Editing a minibinder against bacterial uridine kinase

The target is a bacterial uridine kinase, or possibly one domain of it.

Target sequence: PDRGRTLLAVDGVDGSGKTTFAEELAGVLSRPAVVIHLDRFLNPRAIRYRRGRTSPEGFWLDSYDYAAIVGDVLEPISREGSGWYREACHDLATDSALDLPPVRAPGDAVVIVEGLFLHRDELVSFWDSSIFLDVPFSETARRMARRDGSNPDPEHESMGRY

The site comprises an exposed strand edge and the helices and loops around it. An 85-residue minibinder pairs its second strand with that edge and lays its first helix alongside.

Starting binder sequence: LEATRKGNFTLYRIRLDGDDDDEEAEAEQRKLAIEFAKELLKHLNKRYDEDLTEEEREEQDRKLEREQKSFAKALSSLAYRRRRR

In silico complex, binder last:
């Protein structure tokens, strides 16, 4: 019998390996798996940086479209929801909105949501459990530099907000 | 690995201490964490079983606690062996 979907949050700073963790976990489960990437729900740059590029308050408040995350994804995909959710609302590369058709998560799926700030009041009630990947700032900066070619500076203000 | 109760769910904090240059060690740590996550998900699925008595639910919780401790020990052993090269 179908016991409904399980929602697992995977939280951690950028460079913590949360995306790889979520995808590898999904690949080894016997239940159907759905991976949701919250960077597909970022606000456009004009909104994300309206308080400045390095504002901790802006990073916390303006990075994600939390209304879309809740209304287009988490409510539909929860145990009481329809199962019809949207995979993204924003294309980071082009900084443009996406209007994707809904897709259906199986009724017994494990839904793995990876992102930042998953314990905000708006989101916290959705999780059945949560994993936080705790990696030191110096390690995350080096990991991001290896992948992106960026300077590994753990004292950069945006990374220090973690 | 630490567990903290957050209202209606448990947060599992997995500390990934690593040698900066050792991608194989990072992959091994991730695989151990994934194995724990698989056991966690099995436990969550059983917790929704409406036929369980309170005693059966407590036993499932104890099983998860034992798995958590076993995972924490395995992760610590891996970190120790890496530092000893």
């Amino acid at each position: 019998p179908d016991r409904g979907r399980t929602l697992l949050a995977v939280d951690g700073v950028d460079g913590s390996g949360k995306t790889t963790f979520a995808e590898e976990l999904a690949g080894v489960l016997s239940r159907p798996a759905v991976v949701i990437h919250l960077d597909r729900f970022l606000n456009p740059r004009a909104i994300r940086y309206r308080r400045g590029r390095t504002s901790p308050e802006g990073f916390w408040l303006d990075s994600y479209d939390y209304a879309a995350i809740v209304g287009d994804v988490l409510e539909p995909i929860s145990r009481e929801g329809s199962g019809w959710y949207r995979e993204a609302c924003h294309d980071l590369a082009t900084d443009s909105a996406l209007d994707l058709p809904p897709v259906r998560a199986p009724g017994d799926a494990v839904v793995i949501v990876e992102g930042l700030f998953l314990h905000r009041d708006e989101l916290v009630s959705f999780w059945d459990s949560s994993i936080f990947l705790d990696v030191p700032f110096s390690e995350t900066a080096r990991r991001m530099a290896r992948r992106d070619g960026s300077n590994p500076d753990p004292e950069h203000e945006s990374m220090g907000r973690y | 690995l630490e567990a903290t109760r957050k209202g209606n769910f448990t947060l599992y904090r997995i500390r990934l201490d690593g040698d900066d240059d050792d991608e194989e060690a990072e992959a091994e740590q991730r695989k151990l964490a994934i194995e724990f996550a698989k056991e966690l998900l099995k436990h969550l699925n059983k917790r929704y079983d409406e036929d369980l008595t309170e005693e059966e639910r407590e036993e499932q919780d104890r099983k998860l606690e034992r798995e958590q401790k076993s995972f924490a020990k395995a992760l610590s052993s891996l970190a120790y062996r890496r530092r000893r090269r």

Nothing here is measured: every structure and outcome is a computed prediction. Each variant is made from the running best, initially the starting design, and compared with it. Edited residues always belong to the binder.

1. Q: Would you keep or drop the variant with Phe9 to Tyr, Asp20 to Asn, Glu26 to Pro and Ala33 to Arg? A: Either way; predicted binding doesn't shift. On the strand, Tyr9 retains target Val124 and Ser129 but loses His119, Trp127 and Ser130. Pro26 gives up a salt bridge to target Arg143, and Arg33 only grazes target Phe21. Asn20 removes a negative charge near target Glu139, which may compensate. The starting design stays.

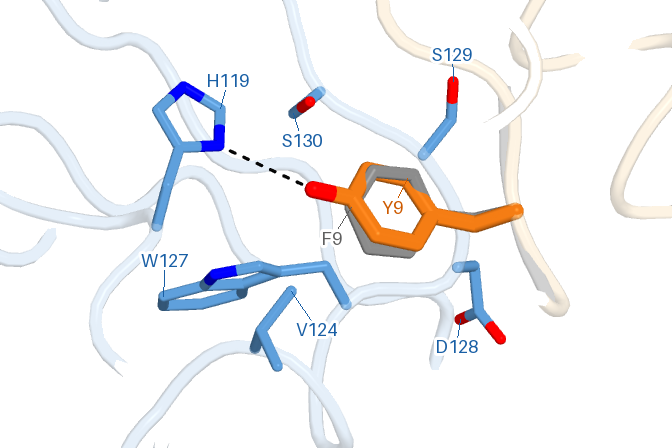
Phe9 to Tyr beside target His119, Val124 and Trp127, with the old side chain gray, the new one orange and target residues blue. Here and below, any dashes link polar atoms that lie close in one sampled model; only those that persist from model to model count as bonds in the text.

2. Q: After Leu11 to Val, Glu26 to Arg, Ala37 to Leu and Lys38 to Asp, does the binder attach better? A: No, it is predicted to attach less well. Arg26 cannot pair with target Arg143, and Asp38 leaves target Val28. Leu37 reaches target Ile131, but its helix neighbours Leu40 and Leu41 lose packing. Extra bulk at 37 may prop the helix away from the surface.

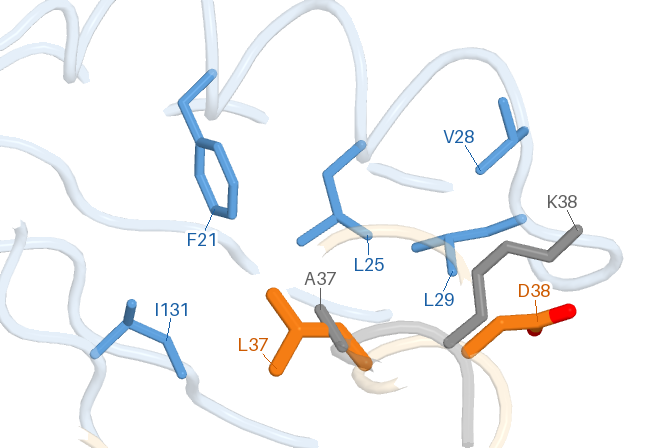
Ala37 to Leu and Lys38 to Asp, with target Phe21, Leu25, Val28 and Ile131.

3. Q: Evaluate Ala33 to Tyr, Leu44 to Ala and Asn45 to Phe: better binder, worse binder, or equivalent? A: Worse binder, as modelled. Tyr33 still meets target Phe21, and Phe45 settles against target Arg3 and Arg31. However, the short Ala44 scarcely reaches target Thr6 and Asp128, and binder Thr10 loses its backbone hydrogen bonds to the target strand. These losses plausibly outweigh the new packing.

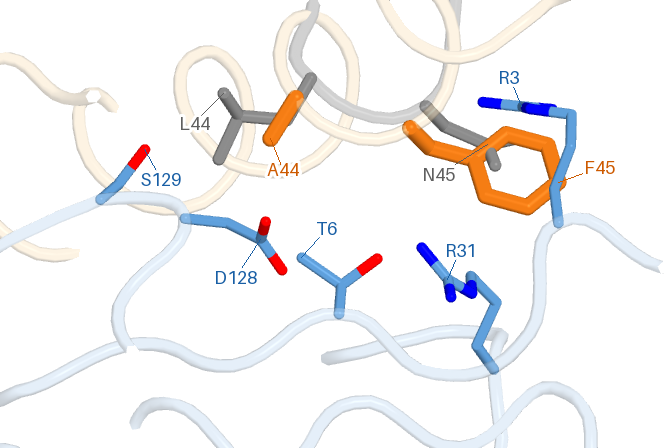
Leu44 to Ala and Asn45 to Phe, with target Arg3, Thr6, Arg31 and Asp128.

4. Q: Would you keep or drop Arg13 to Gln, Ala33 to Val and Leu44 to Met? A: Either way; computed binding is about level. Gln13 trades a salt bridge with target Asp134 for a hydrogen bond, Val33 stays against target Phe21, and Met44 covers target Thr6, Asp128 and now Ser129. Each seems to do its predecessor's job, and the running best is unchanged.

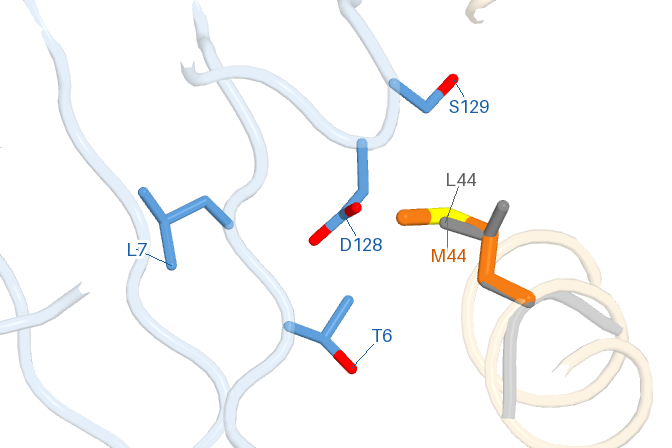
Leu44 to Met, with target Thr6, Asp128 and Ser129.

5. Q: Does the binder attach better after Arg13 to Lys, Asp20 to Tyr, Ala33 to Phe and Leu44 to Ser? A: No, weaker attachment is expected. Lys13 and Phe33 preserve the old contacts, and Tyr20 engages target Glu139 and Arg146. Ser44 largely lets go of target Thr6 and Asp128, and binder Thr10 loses a hydrogen bond. As in variant 3, a small residue at 44 accompanies an aromatic at 33, so either could be responsible.

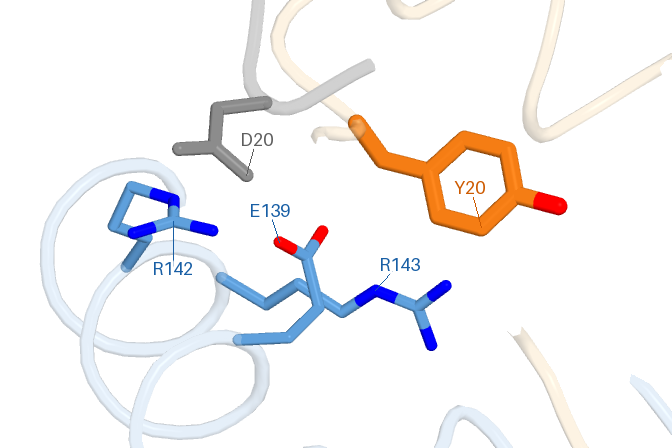
Asp20 to Tyr, with target Glu139, Arg142 and Arg143.

6. Q: Evaluate Arg15 to Gln, Ala33 to Asp and Ala37 to Arg: better, worse, or equivalent? A: A far worse binder, by prediction. It cannot be placed reliably, so there are no new contacts to read. Both alanines face target Phe21 in the running best, and Ala37 also meets target Leu25. Burying charges against this hydrophobic patch is probably costly.

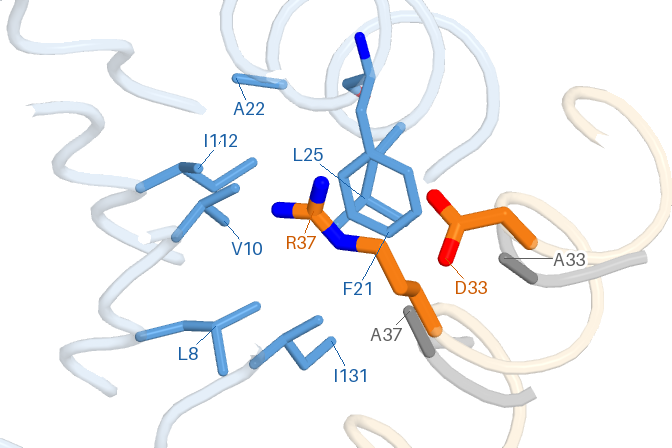
Ala37 to Arg and Ala33 to Asp, overlaid on the earlier design's pose near target Phe21, Leu25 and Ile131.

7. Q: Would you keep or drop Leu41 to Phe, Leu44 to Met and Tyr48 to Asp? A: Drop it; predicted binding suffers badly, and the binder's placement becomes uncertain. Leu41 sits among target Leu8, Leu25, Leu29 and Val110, where a rigid ring may not fit. Asp48 could also repel target Asp128, the tyrosine's hydrogen-bond partner. Met44, tolerated in variant 4, is a less likely cause.

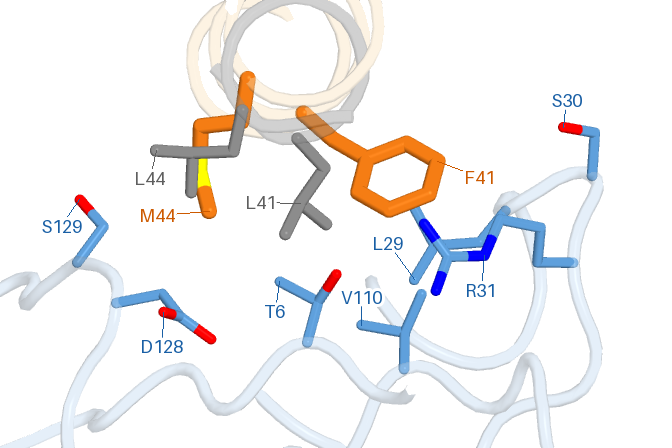
Leu41 to Phe and Leu44 to Met, with target Thr6, Leu29, Val110 and Asp128.

8. Q: After Phe9 to Met, Ile34 to Val and Asn45 to Arg, does the binder attach better? A: Yes, it is predicted to attach better. Met9 leaves target His119 and Val124, keeps Trp127 and adds Asp128. Val34 preserves isoleucine's contacts, while Arg45 lies against target Arg31 despite their like charges. Binder Asp49 gains a salt bridge to target Arg79 as binder Tyr48 loses its hydrogen bond. No single edit can claim the gain; all three enter the running best.

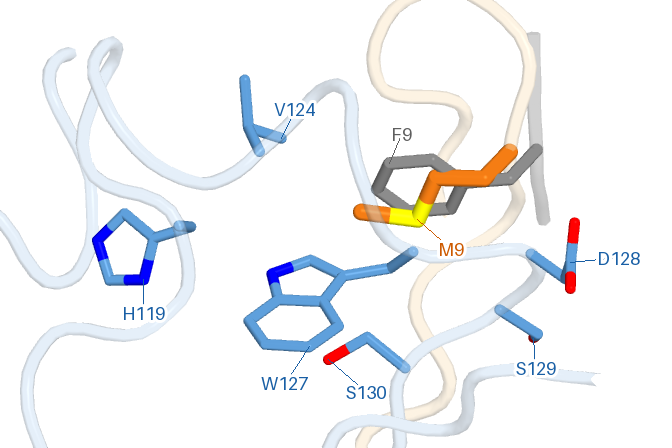
Phe9 to Met, with target His119, Val124, Trp127 and Asp128.

9. Q: Evaluate Arg30 to Lys, Val34 to Ile and Arg45 to Glu: better, worse, or equivalent? A: Worse binder, as computed. Lys30 keeps the salt bridge to target Glu24 but loses arginine's packing against target Thr20, Phe21 and Glu24. Ile34 touches the same residues as valine. Glu45 pairs with target Arg3, while binder Asp49 parts from target Arg79. Charge alone may be insufficient at 30, where arginine also offers a broad, flat end.

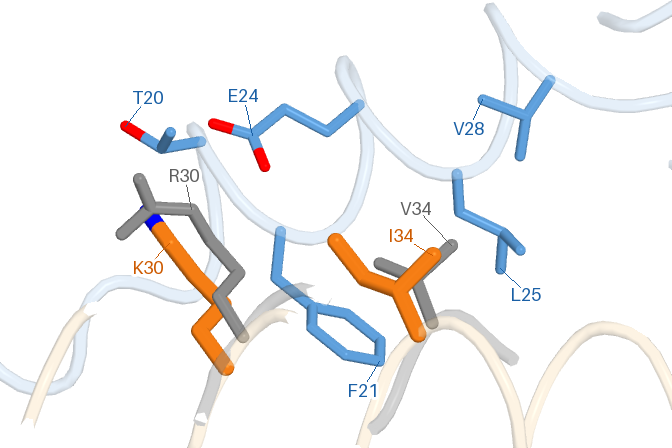
Val34 to Ile and Arg30 to Lys, with target Thr20, Phe21, Glu24 and Leu25.

10. Q: Would you keep or drop Leu11 to His, Arg15 to Lys and Asp19 to Thr? A: Keep it; predicted binding improves. Where leucine simply rests on target Ser130, His11 hydrogen-bonds to it and reaches target Phe132. Lys15 closes onto target Asp134, and Thr19, at a previously unengaged loop position, hydrogen-bonds to target Glu139. Better-matched polar partners probably help, and all three edits carry forward.

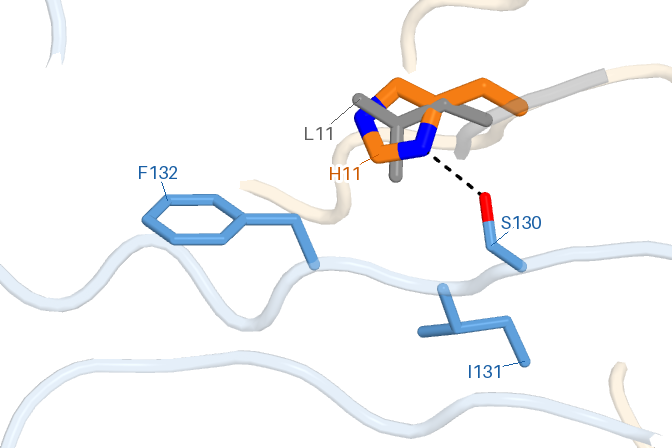
Leu11 to His, with target Ser130, Ile131 and Phe132.

11. Q: Does the binder attach better after Asp21 to Asn, Glu26 to Leu and Leu41 to Met? A: No, modelled attachment is about as before. Asn21 swaps a salt bridge with target Arg146 for a hydrogen bond to Arg142, and Leu26 replaces the bridge to target Arg143 with packing. Met41 loses target Leu25 but retains the rest of its pocket, suggesting that a flexible hydrophobic chain fits. These edits are not retained.

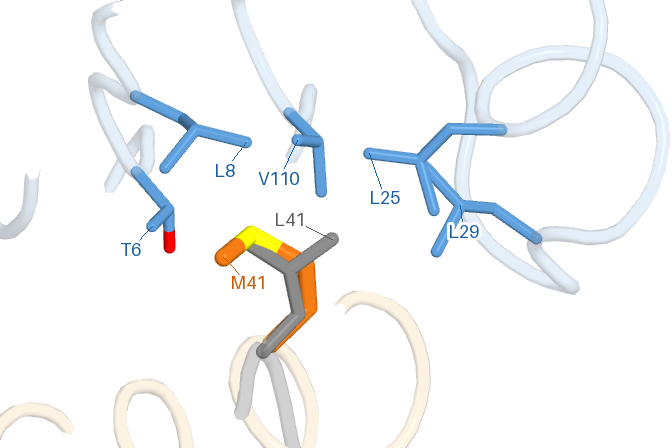
Leu41 to Met, with target Leu8, Leu25, Leu29 and Val110.

12. Q: Evaluate Leu16 to Ala, Leu41 to Phe and Arg45 to His: better, worse, or equivalent? A: Far worse in the prediction, with no dependable arrangement of the complex. Phe41 is shared with variant 7, strengthening the suspicion that it crowds its pocket. Still, Ala16 could sacrifice packing on target Val135, and His45 could disturb contacts with target Arg3 and Arg31.

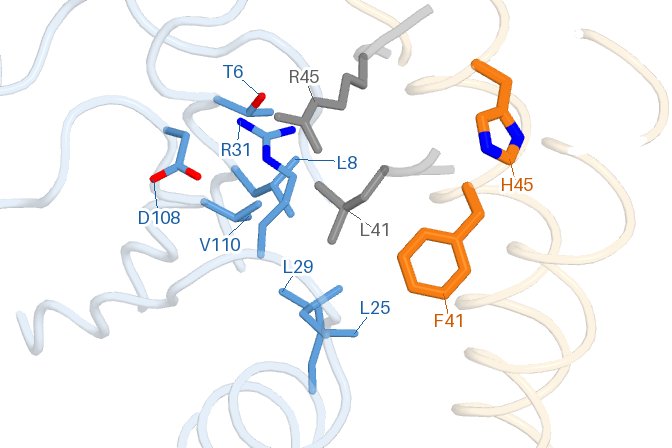
Leu41 to Phe and Arg45 to His, with target Leu8, Leu25, Leu29, Arg31 and Val110.

13. Q: Would you keep or drop Asn8 to Pro, Tyr48 to Gln, Glu50 to Pro and Ala79 to Gln? A: Keep it; computed binding improves. Gln48 exchanges tyrosine's packing on target Arg79 and Asp128 for hydrogen bonds to target Thr6 and the Arg5 backbone, a role suited to its amide. Binder Arg45 also gains one to the target's Gly4 backbone. The other edited residues make no lasting target contact, though the prolines might stiffen their loops. All four join the running best.

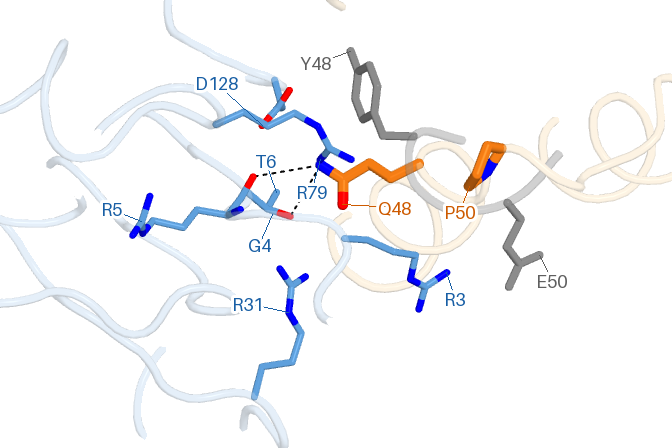
Tyr48 to Gln and Glu50 to Pro, with target Arg5, Thr6, Arg79 and Asp128.

14. Q: After Leu16 to Tyr, Asp21 to Glu and Leu44 to Val, does the binder attach better? A: No, it is expected to attach about as before. Tyr16 and Val44 preserve the leucines' contacts. Glu21 gives up salt bridges to target Arg142 and Arg146 for a hydrogen bond to target Ser138. Nearby, binder Asp20 gains hydrogen bonds while Thr19 loses its own, apparently an even trade. The running best stands.

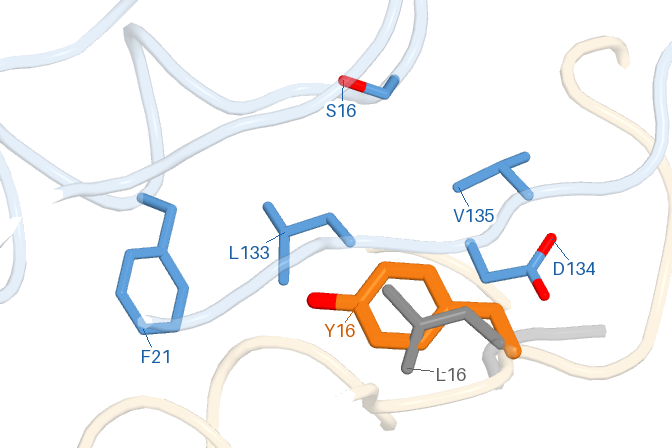
Leu16 to Tyr, with target Leu133, Asp134 and Val135.

15. Q: Evaluate Arg13 to Val, Ile14 to Gln and Arg45 to Met: better, worse, or equivalent? A: A far worse binder, as modelled. The pose shifts: Val13 takes over Ile14's packing on target Ile131 and its backbone bonds to target Phe132 and Asp134, leaving Gln14 hardly in contact. The strand seems to slip, perhaps to keep a hydrophobic side chain facing inward. The salt bridge from 13 disappears, and Met45 loses the hydrogen bonds to target Arg3 and Gly4.

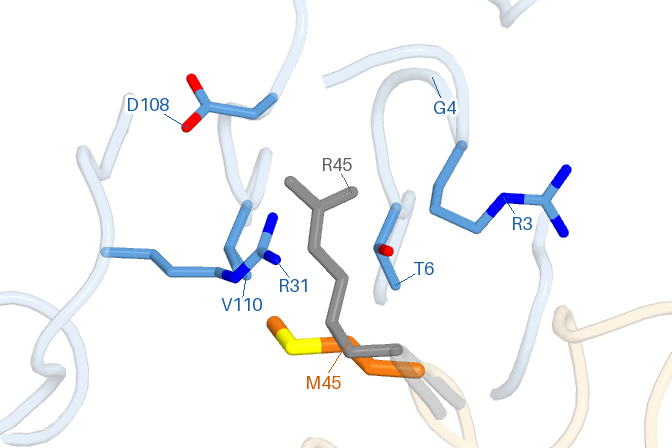
Arg45 to Met, with target Arg3, Gly4 and Arg31.

16. Q: Would you keep or drop Arg30 to Leu, Ala37 to Lys and Lys46 to Arg? A: Drop it; predicted binding falls sharply, and no trustworthy pose emerges. Leu30 cannot form a salt bridge with target Glu24, and Lys37 would push a charge against target Phe21 and Leu25, echoing variant 6. Position 46 merely brushes target Arg3 in the running best, so it probably matters less.

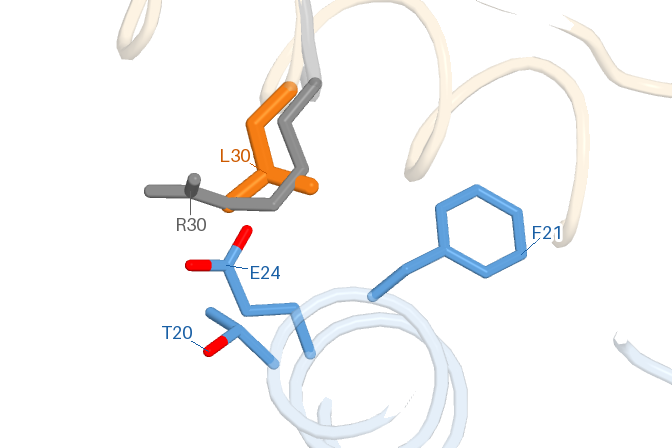
Arg30 to Leu, overlaid on the earlier design's pose near target Thr20, Phe21 and Glu24.

The overall best is variant 13, which also carries the edits of variants 8 and 10. It is predicted to bind far better than the start, with a confidently modelled interface.

Final binder sequence: LEATRKGPMTHYRIKLDGTDDDEEAEAEQRKLAVEFAKELLKHLRKRQDPDLTEEEREEQDRKLEREQKSFAKALSSLQYRRRRR

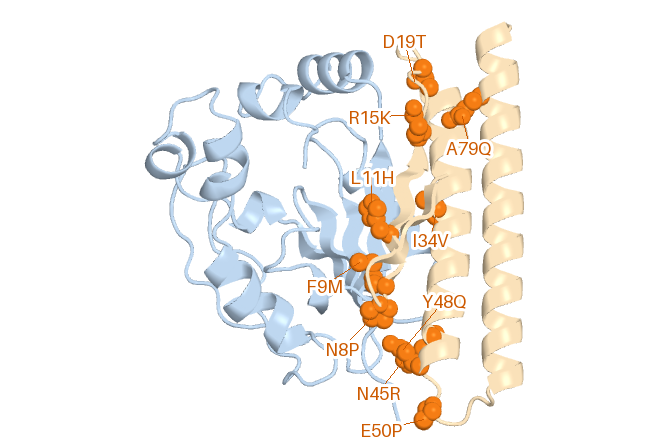
The whole final complex, with the target pale blue, the binder pale orange and side chains that differ from the start as orange spheres.

What does this target want from a binder? Because the edits come in groups, each preference is an inference. The predictions favor a binder strand whose positions 10, 12, 14 and 16 pair with the backbone of target Ser130, Phe132 and Asp134. They favor a hydrophobic residue at 14 against target Ile131, with polar partners such as His11 for target Ser130, Arg13 or Gln13 for target Asp134, and Thr19 for target Glu139. Methionine suits position 9, beside target Trp127.

Along the binder's helix, the predictions favor arginine at 30 for both charge and packing, alanine or valine at 33, valine at 34 and alanine at 37, all facing target Phe21. Leucine or methionine suits the pocket at 41, and 44 prefers a hydrophobic chain larger than alanine. Arg45 and Gln48 supply hydrogen bonds near the start of the target chain, while 26 can do without its salt bridge. The predictions argue against bulk or charge at 37, aspartate or aromatics at 33, phenylalanine at 41, very small residues at 44, and a polar residue at 14.